# Editing a nanobody against an Alistipes peptidase domain

The surface this nanobody covers is a stretch of beta strands and loops, where tryptophan, isoleucine and leucine side chains lie among arginines and lysines. It belongs to a peptidase S24/S26A/S26B/S26C domain-containing protein from Alistipes.

The target sequence: MLKESTDATVPHNRIRYWVDVDATAGGITLFDDQVTTKYIDLDIPEFRDCTDAVNLYGDSMLPLYKSGQIIILKEWMESFIDYGNVYLVITKRGNRMVKYLRKGSDAQHVLCVSENKDFDPFEIEKEDILRLYLVKGGISKNTL

The starting nanobody: EVQLVESGGGLVQAGGSLRLSCVASGISIDILIIAWYRQPPGNERDWVATIHDDEIEYADSVKGRFTVSRDNAKNTLYLQMNSLEPEDTATYYCWDVMLQIWGQGTLVTVSS

Computed backbone of the complex, before any changes:
């Protein structure tokens, strides 16, 4: 490992970890009562291309991501979906969910798949997707 | 704690204008990703517009008629609604995407 000096002129990417913001793997419905008023800046060199981090609650991504785990997000700005990856999906209906995105039944649809097979896959229209974040990794926490 | 409070709704004639406000407290509005949604009576919520950084996106149904602006000194997001149509009748909400905070909504009724 190369040892680097701490130099104030070296740019660092910061990740905004939204403490107690929930990214539910099953859907975005009902956790308004548990919202925190702050975030913590994370400086993690391995995730320099990432922008945000949130907690994931629910079982739909088990065993890949556990309930309460921090997931690290990169805003997905491409005009295409890189199928087979895990995304945080924000819809025009106000849903926020974490799913694998796979090819749907036609070019206008995408298949949302949970890692946990107890959760059934479903399709949404690509047009209904407002914003995507690629899930780049996760951090297990025991105290936060 | 973070709160969003909408105001400015009311009864307006078709072709008229209203300006809605979303006042944030507990956090600066300039760091939030905030969207306007609306829920027509008896229907699902529907996306209206989003502001992220200085980029603003609009639903096709409101482009050219609705304008989002932000006043960081007042910690307030605005939705200027012009050329209102009866189909714009709805309860309007602002929503913080990352914190998943909804306001309580403000009712807009557009009469013909």
């Amino acid at each position: 490992m190369l040892k680097e000096s701490t130099d104030a002129t070296v740019p660092h990417n910061r990740i905004r970890y939204w403490v107690d913001v929930d990214a539910t793997a099953g859907g975005i419905t009902l956790f308004d009562d548990q919202v925190t008023t702050k975030y913590i800046d994370l400086d993690i060199p391995e995730f320099r291309d990432c922008t945000d981090a949130v907690n994931l609650y629910g079982d739909s991504m088990l065993p890949l991501y556990k309930s309460g785990q921090i997931i690290i997000l990169k805003e997905w700005m491409e005009s295409f979906i890189d199928y087979g990856n895990v995304y945080l999906v924000i819809t025009k209906r106000g849903n926020r969910m974490v799913k694998y995105l796979r090819k749907g039944s036609d070019a206008q649809h995408v298949l949302c798949v949970s890692e946990n097979k107890d959760f059934d896959p479903f399709e949404i229209e690509k047009e209904d997707i407002l914003r995507l974040y690629l899930v780049k990794g996760g951090i297990s926490k025991n105290t936060l | 704690e973070v709160q969003l409070v909408e105001s400015g709704g009311g009864l307006v004639q078709a072709g008229g204008s209203l300006r809605l406000s979303c006042v944030a407290s507990g956090i600066s509005i300039d760091i939030l990703i905030i969207a306007w949604y609306r829920q027509p009576p008896g229907n699902e919520r529907d996306w209206v517009a989003t502001i992220h950084d200085d980029e603003i996106e609009y639903a096709d149904s409101v482009k050219g008629r609705f304008t989002v602006s932000r006043d960081n000194a007042k910690n307030t997001l605005y939705l200027q609604m012009n050329s209102l149509e009866p189909e714009d009748t709805a309860t309007y909400y602002c929503w913080d995407v990352m914190l998943q905070i909804w306001g309580q909504g403000t009712l807009v009724t557009v009469s013909s």

Every structure and binding effect here is a computed prediction, and none has been measured. Numbering runs sequentially along each chain, with no antibody scheme. Edited residues always belong to the binder, whose three binding loops are CDR1, CDR2 and CDR3.

1. Is the target predicted to be bound less tightly with leucine in place of Gly26, histidine in place of Glu57 and lysine in place of Leu99? The originals, one per loop, respectively graze target Thr37, form a salt bridge with Arg131 and rest on Trp18. No, tighter binding is predicted, and all three edits carry forward. The binder shifts: Leu26 meets target Thr37, His57 meets Lys92, and Lys99 keeps Trp18 while hydrogen bonding to the Val19 backbone. Any of these could contribute.

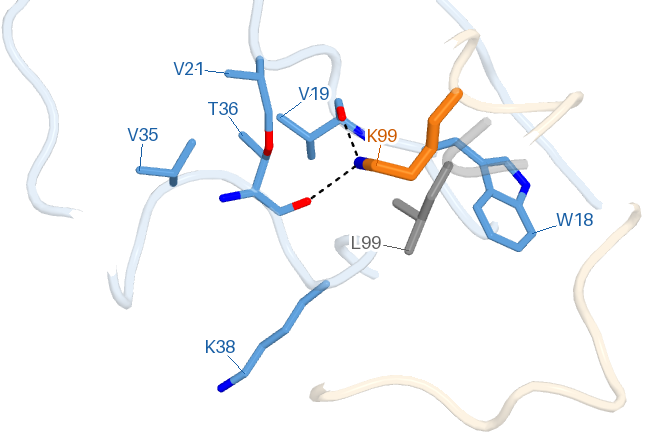
Lysine in place of Leu99 near target Trp18 and Val19, with the old side chain gray, the new one orange and target residues blue. Each close-up shows one of several predicted models, with close polar atoms joined by dashes; only those that persist from model to model count as bonds in the text.

2. Does serine in place of Gln100, a CDR3 residue lying against target Arg96, improve complementarity? No, predicted binding worsens. Serine only brushes target Asp20, and two salt bridges from CDR2 to target Arg131 disappear. It is probably too short to replace glutamine's packing.

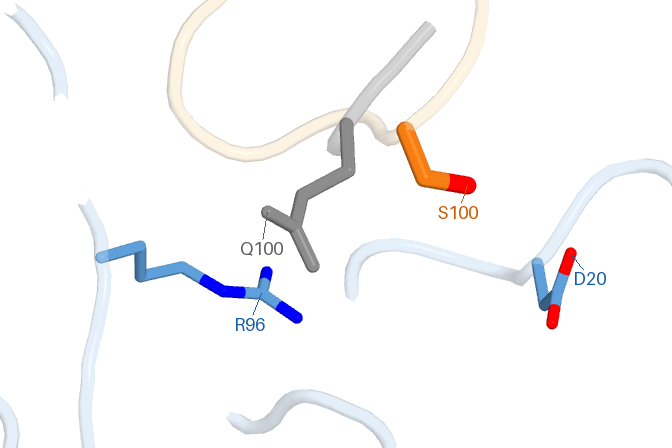
Serine in place of Gln100, with target Asp20 and Arg96.

3. Do proline in place of Leu32, serine in place of His52 and glutamine in place of His57 strengthen or weaken the modelled complex? Leu32 in CDR1 contacts target Trp18, His52 in CDR2 hydrogen bonds to Arg131, and His57 leans on Lys92. Neither, by prediction, so the edits are dropped. Proline loosens the Trp18 contact, but serine preserves the hydrogen bond and glutamine still reaches Lys92, which may explain the tolerance.

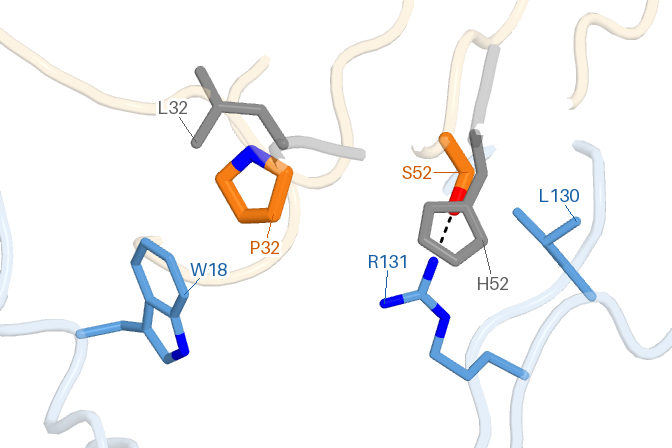
Serine in place of His52 and proline in place of Leu32, with target Trp18, Leu130 and Arg131.

4. Would a variant with aspartate in place of Thr50, serine in place of Val97 and aspartate in place of Met98 be expected to bind less well than the best design so far? Thr50 in CDR2 hydrogen bonds to the target's Lys92 backbone. In CDR3, Val97 covers target Ile90 and Gly94, and Met98 covers Trp18 and Tyr133. Yes, it is predicted to bind far less well. No reliable pose emerges, plausibly because charged and polar groups are costly to bury here.

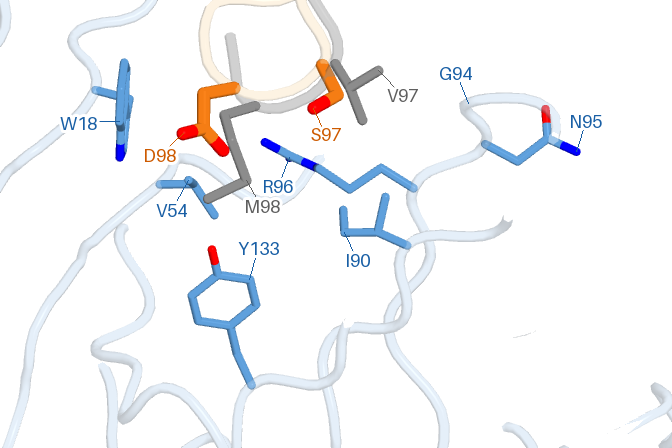
Aspartate in place of Met98 and serine in place of Val97, laid onto the earlier pose beside target Trp18, Ile90 and Tyr133.

5. With phenylalanine in place of Ile31 and aspartate in place of His52, how well is the nanobody expected to bind? Ile31 in CDR1 skims target Arg16, Trp18 and Tyr39, while His52 bonds to Arg131. About as well as before, the model suggests, and neither edit is kept. Phenylalanine makes only light contact. Aspartate gains a salt bridge to target Arg131 as binder Glu55 loses one, perhaps an even trade.

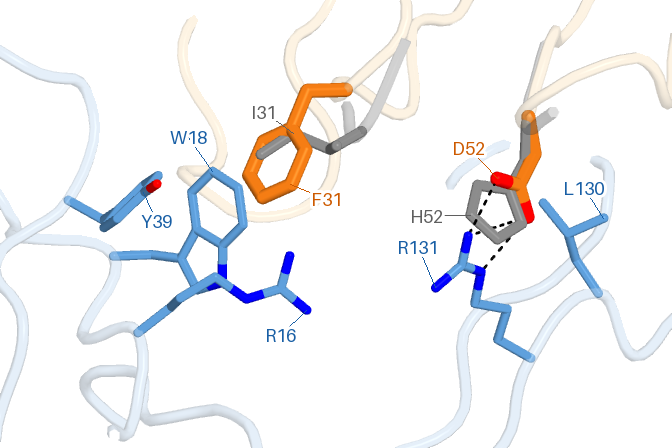
Aspartate in place of His52 and phenylalanine in place of Ile31, with target Arg16, Trp18 and Arg131.

6. Is the effect of tyrosine in place of Ile31 and isoleucine in place of Met98 enhancing, neutral or detrimental? Ile31 touches the target lightly, whereas Met98 sits against its Trp18 and Tyr133. Detrimental to predicted affinity. Tyrosine only grazes target Trp18, and isoleucine exchanges Tyr133 for Ile90. Methionine's unbranched reach may matter, though two salt bridges to target Arg131 also vanish.

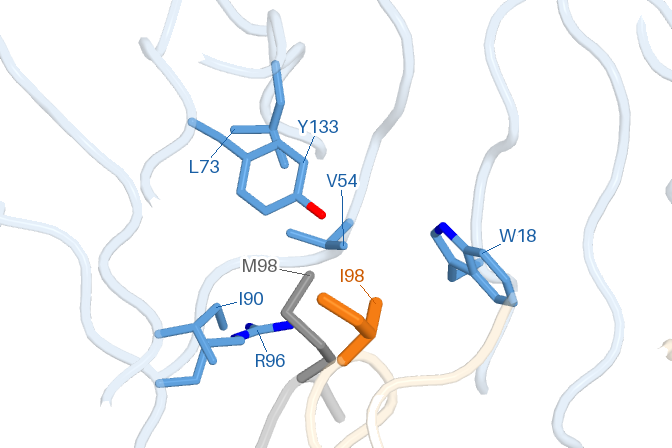
Isoleucine in place of Met98, with target Trp18, Ile90 and Tyr133.

7. Is the target expected to be held less tightly with arginine in place of Asp53, a CDR2 residue salt-bridged to target Arg131? No, the prediction is tighter binding, and this becomes the best design so far. Arginine pairs with target Glu75 instead. The new bridge apparently outweighs both the lost one and the repulsion from nearby Arg131.

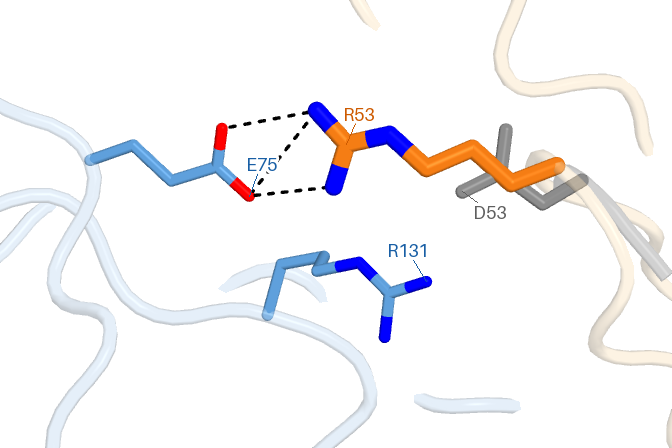
Arginine in place of Asp53, with target Glu75 and Arg131.

8. Do glutamate in place of Thr50 and tyrosine in place of His57 improve the fit? Both original residues engage target Lys92. No, modelled binding worsens sharply. The binder moves, with glutamate bridging to target Arg131 and tyrosine just reaching it, while binder Ile31 leaves target Arg16 and Trp18. One added salt bridge seems poor compensation for the earlier arrangement.

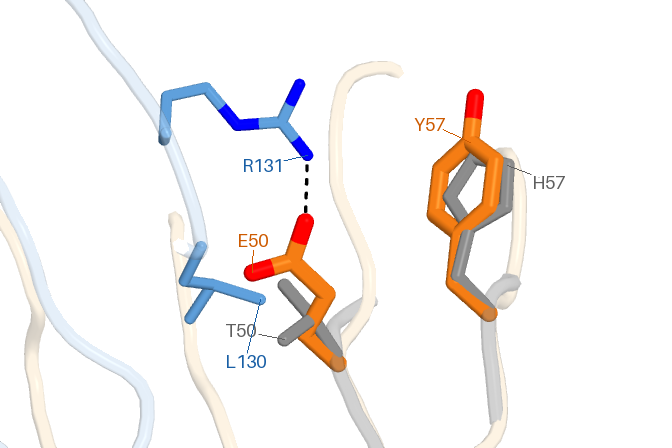
Glutamate in place of Thr50 and tyrosine in place of His57 near target Leu130 and Arg131, with the old binder laid onto the new pose.

9. Do alanine in place of Leu26 and asparagine in place of Arg53 strengthen or weaken the predicted complex? Leu26 now rests on target Lys38, and Arg53 pairs with Glu75. They weaken the modelled complex. Alanine scarcely reaches target Thr37 and Lys38, and asparagine finds no lasting partner. Either the reduced packing or the missing charge pair could be responsible.

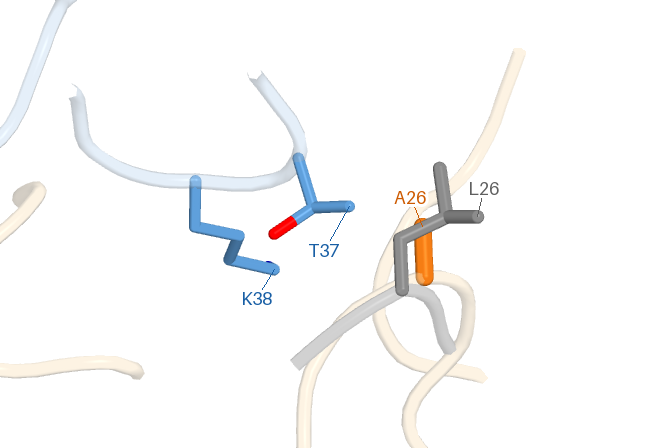
Alanine in place of Leu26, with target Thr37 and Lys38.

10. How well is the nanobody predicted to bind with arginine in place of Leu26 and prolines in place of Ile27 and Ile31? Together these CDR1 residues cover target Arg16, Trp18, Lys38 and Tyr39. It is expected to bind about as well, and the edits are set aside. Arginine lies along target Thr37 and Lys38, binder Pro31 retains target Trp18, and Pro27 makes little contact. This part of the loop appears forgiving.

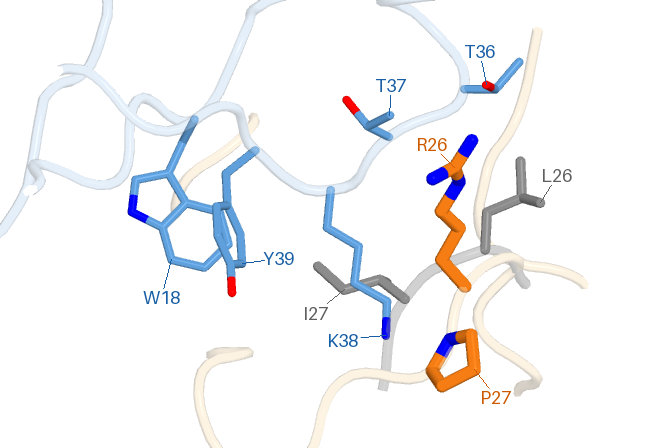
Arginine in place of Leu26 and proline in place of Ile27, with target Trp18, Thr37 and Lys38.

11. Are aspartate in place of Ile27 and glutamate in place of Asp54 enhancing, neutral or detrimental? Ile27 contacts target Trp18, Lys38 and Tyr39, while Asp54 in CDR2 has no consistent partner. The pair enhances predicted affinity, and both carry forward. Yet aspartate merely brushes target Trp18, glutamate stays unpaired, and binder Lys99 loses its hydrogen bond. The contacts do not explain this gain.

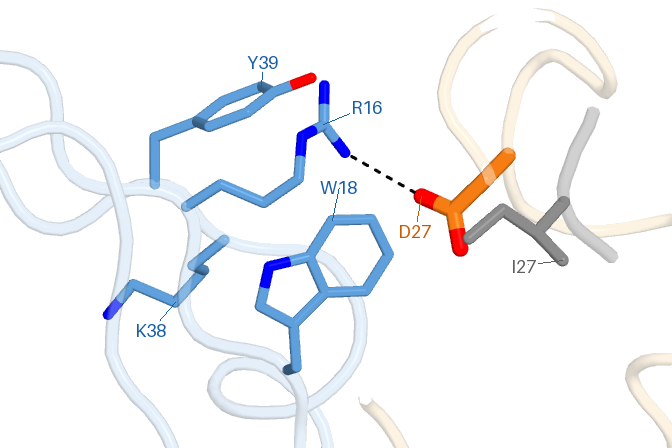
Aspartate in place of Ile27, with target Arg16, Trp18, Lys38 and Tyr39.

12. Will modelled binding be looser with glutamine in place of His52, lysine in place of Arg53 and aspartate in place of His57? These CDR2 residues currently engage target Arg131, Glu75 and Lys92, respectively. Yes, far looser in the prediction. Glutamine bonds to target Glu75 and Arg131, lysine has no stable contact, and aspartate bridges to Arg131. The pose shifts and binder Ile33 leaves target Ile90, so the new polar contacts may come at the expense of packing.

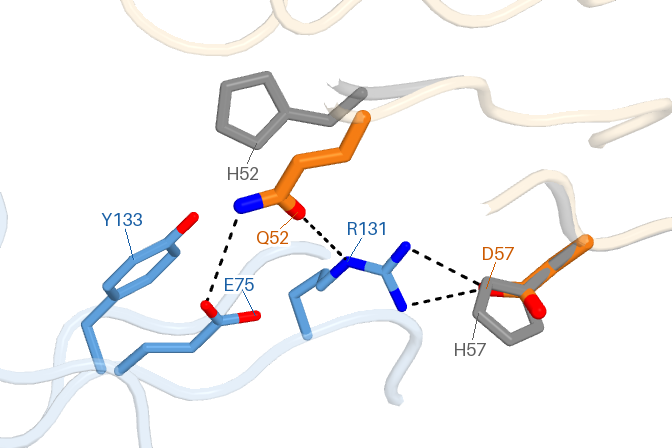
Glutamine in place of His52 and aspartate in place of His57 near target Glu75 and Arg131, with the old binder laid onto the new pose.

13. Do arginines in place of Asp27 and Thr50 improve complementarity? Asp27 grazes target Trp18, and Thr50 bonds to the Lys92 backbone. No, computed binding is far worse, with no dependable pose. Every charged replacement for Thr50 has accompanied a large loss, suggesting that the site suits a small, neutral residue, although none was tested alone.

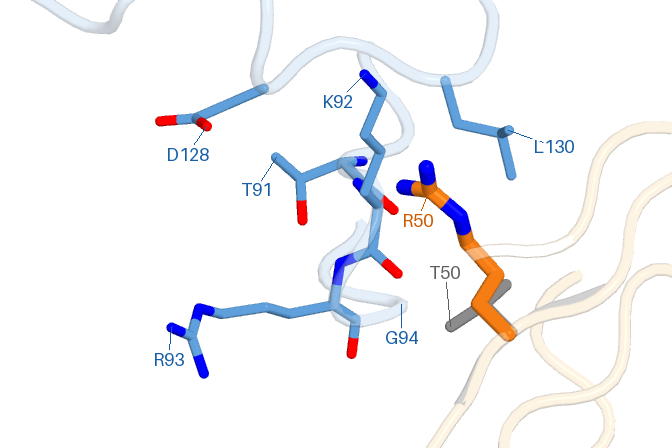
Arginine in place of Thr50, laid onto the earlier pose beside target Lys92, Arg93 and Leu130.

14. Do serine in place of Asp27, threonine in place of His57 and phenylalanine in place of Ile101 strengthen or weaken the predicted complex? Asp27 skims target Trp18, His57 meets Lys92, and Ile101 in CDR3 rests on Val21. They greatly weaken it in the model. Serine bonds to the target's Lys38 backbone and threonine keeps Lys92, but phenylalanine gives up Val21 for a faint touch on Asp22. That loss may matter, as may hydrogen bonds lost by binder Trp47 and His52.

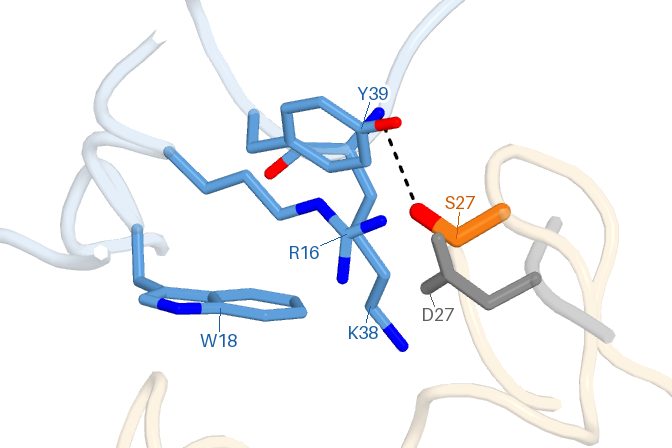
Serine in place of Asp27, with target Trp18 and Lys38.

15. Would a variant with lysine in place of Ile33, the CDR1 residue against target Ile90, be expected to bind less well than the best design so far? Yes, far less well by prediction. No trustworthy pose is found. The likely problem is replacing a snug hydrophobic contact with a charged group that prefers water.

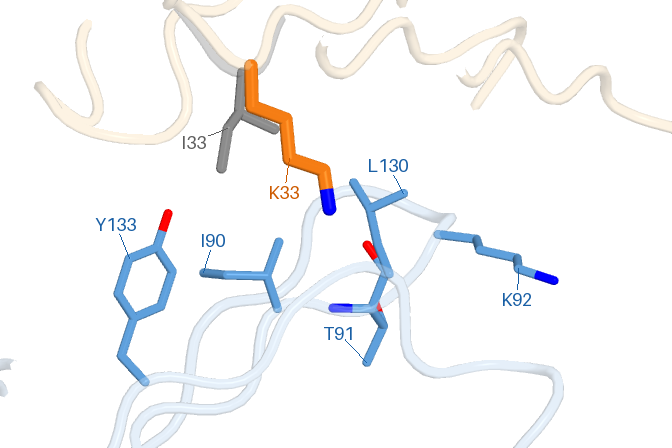
Lysine in place of Ile33, laid onto the earlier pose beside target Ile90, Leu130 and Tyr133.

16. With glutamine in place of Val97 and tryptophan in place of Met98, how well is the nanobody predicted to bind? Val97 covers target Ile90 and Gly94, and Met98 nestles among Trp18, Leu88 and Tyr133. Much less well, the model suggests. Both replacements make contacts, glutamine with target Ile90, Gly94 and Arg96, and tryptophan with Trp18, Asp52, Val54 and Tyr133. However, binder Ile33 and Trp95 lose interactions, so the extra bulk may displace its neighbours.

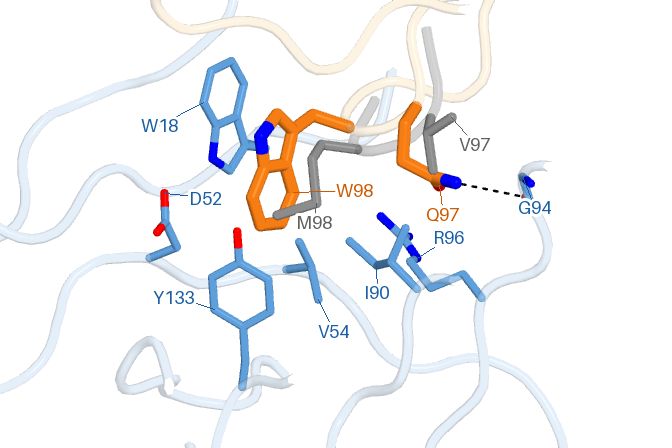
Tryptophan in place of Met98 and glutamine in place of Val97, with target Trp18, Ile90 and Tyr133.

17. Is methionine in place of Arg53, the partner of target Glu75, enhancing, neutral or detrimental? Detrimental to computed affinity. Methionine settles on no target residue, and some CDR1 packing is lost. Length alone seems insufficient: of the residues tried here, only arginine bridges to Glu75.

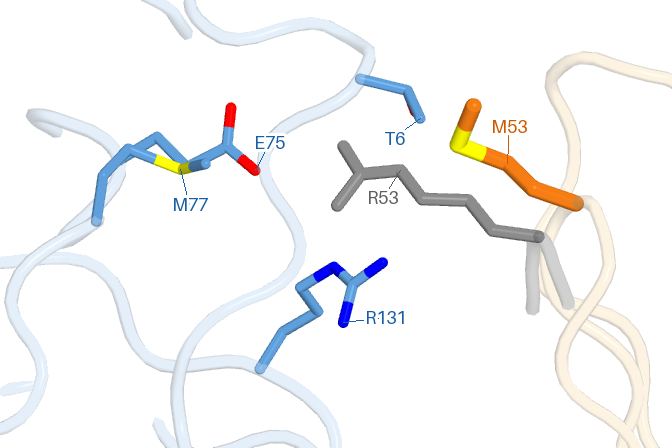
Methionine in place of Arg53, with target Glu75 and Arg131.

18. Does alanine in place of Ile33, which presses against target Ile90, improve the fit? No, predicted binding becomes far worse. Alanine hardly reaches Ile90, the pose shifts, and binder His52 trades its hydrogen bond to target Arg131 for one to Tyr133. Taken with the lysine result, this suggests that the position needs both hydrophobicity and bulk.

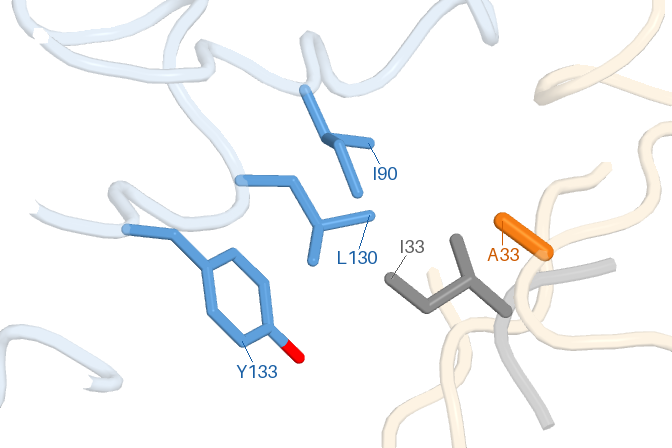
Alanine in place of Ile33, with target Ile90, Leu130 and Tyr133.

The best design overall comes from round 11 and is predicted to bind far better than the start, with a confidently modelled interface. It carries Leu26, His57 and Lys99 from round 1, Arg53 from round 7, and Asp27 and Glu54 from round 11.

Its sequence: EVQLVESGGGLVQAGGSLRLSCVASLDSIDILIIAWYRQPPGNERDWVATIHREEIHYADSVKGRFTVSRDNAKNTLYLQMNSLEPEDTATYYCWDVMKQIWGQGTLVTVSS

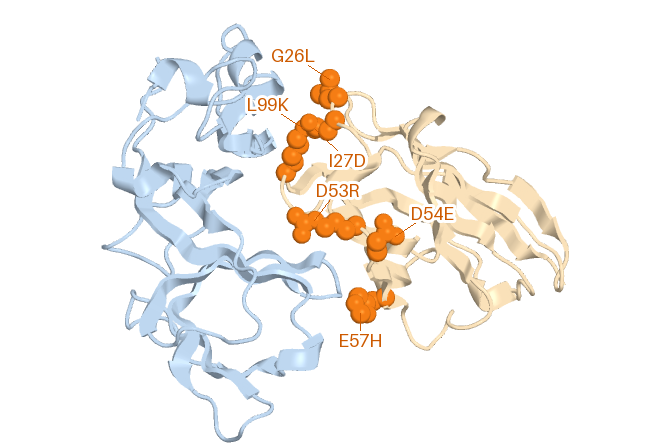
The final complex, with the target pale blue, the binder pale orange and side chains that differ from the start as orange spheres.

For this target, the predictions favor medium-sized hydrophobic side chains at the centre: binder Ile33 and Val97 against target Ile90, and Met98 among target Trp18, Leu88 and Tyr133. The evidence is clearest for Ile33, which was edited alone. Around them, they favor binder Arg53 paired with target Glu75, and glutamine over serine at position 100 against target Arg96. A small, neutral Thr50 and the framework residues Tyr37 and Trp47 hydrogen bond to the target backbone at Lys92 and Arg93, while binder position 52 appears to accept several polar partners for target Arg131.

Binder positions 26, 27 and 31 leave more room for variation. The predictions argue against shrinking or charging Ile33 and against removing Arg53. Less directly, because those edits came in groups, they also discourage charge at position 50 and charge or extra bulk at positions 97 and 98.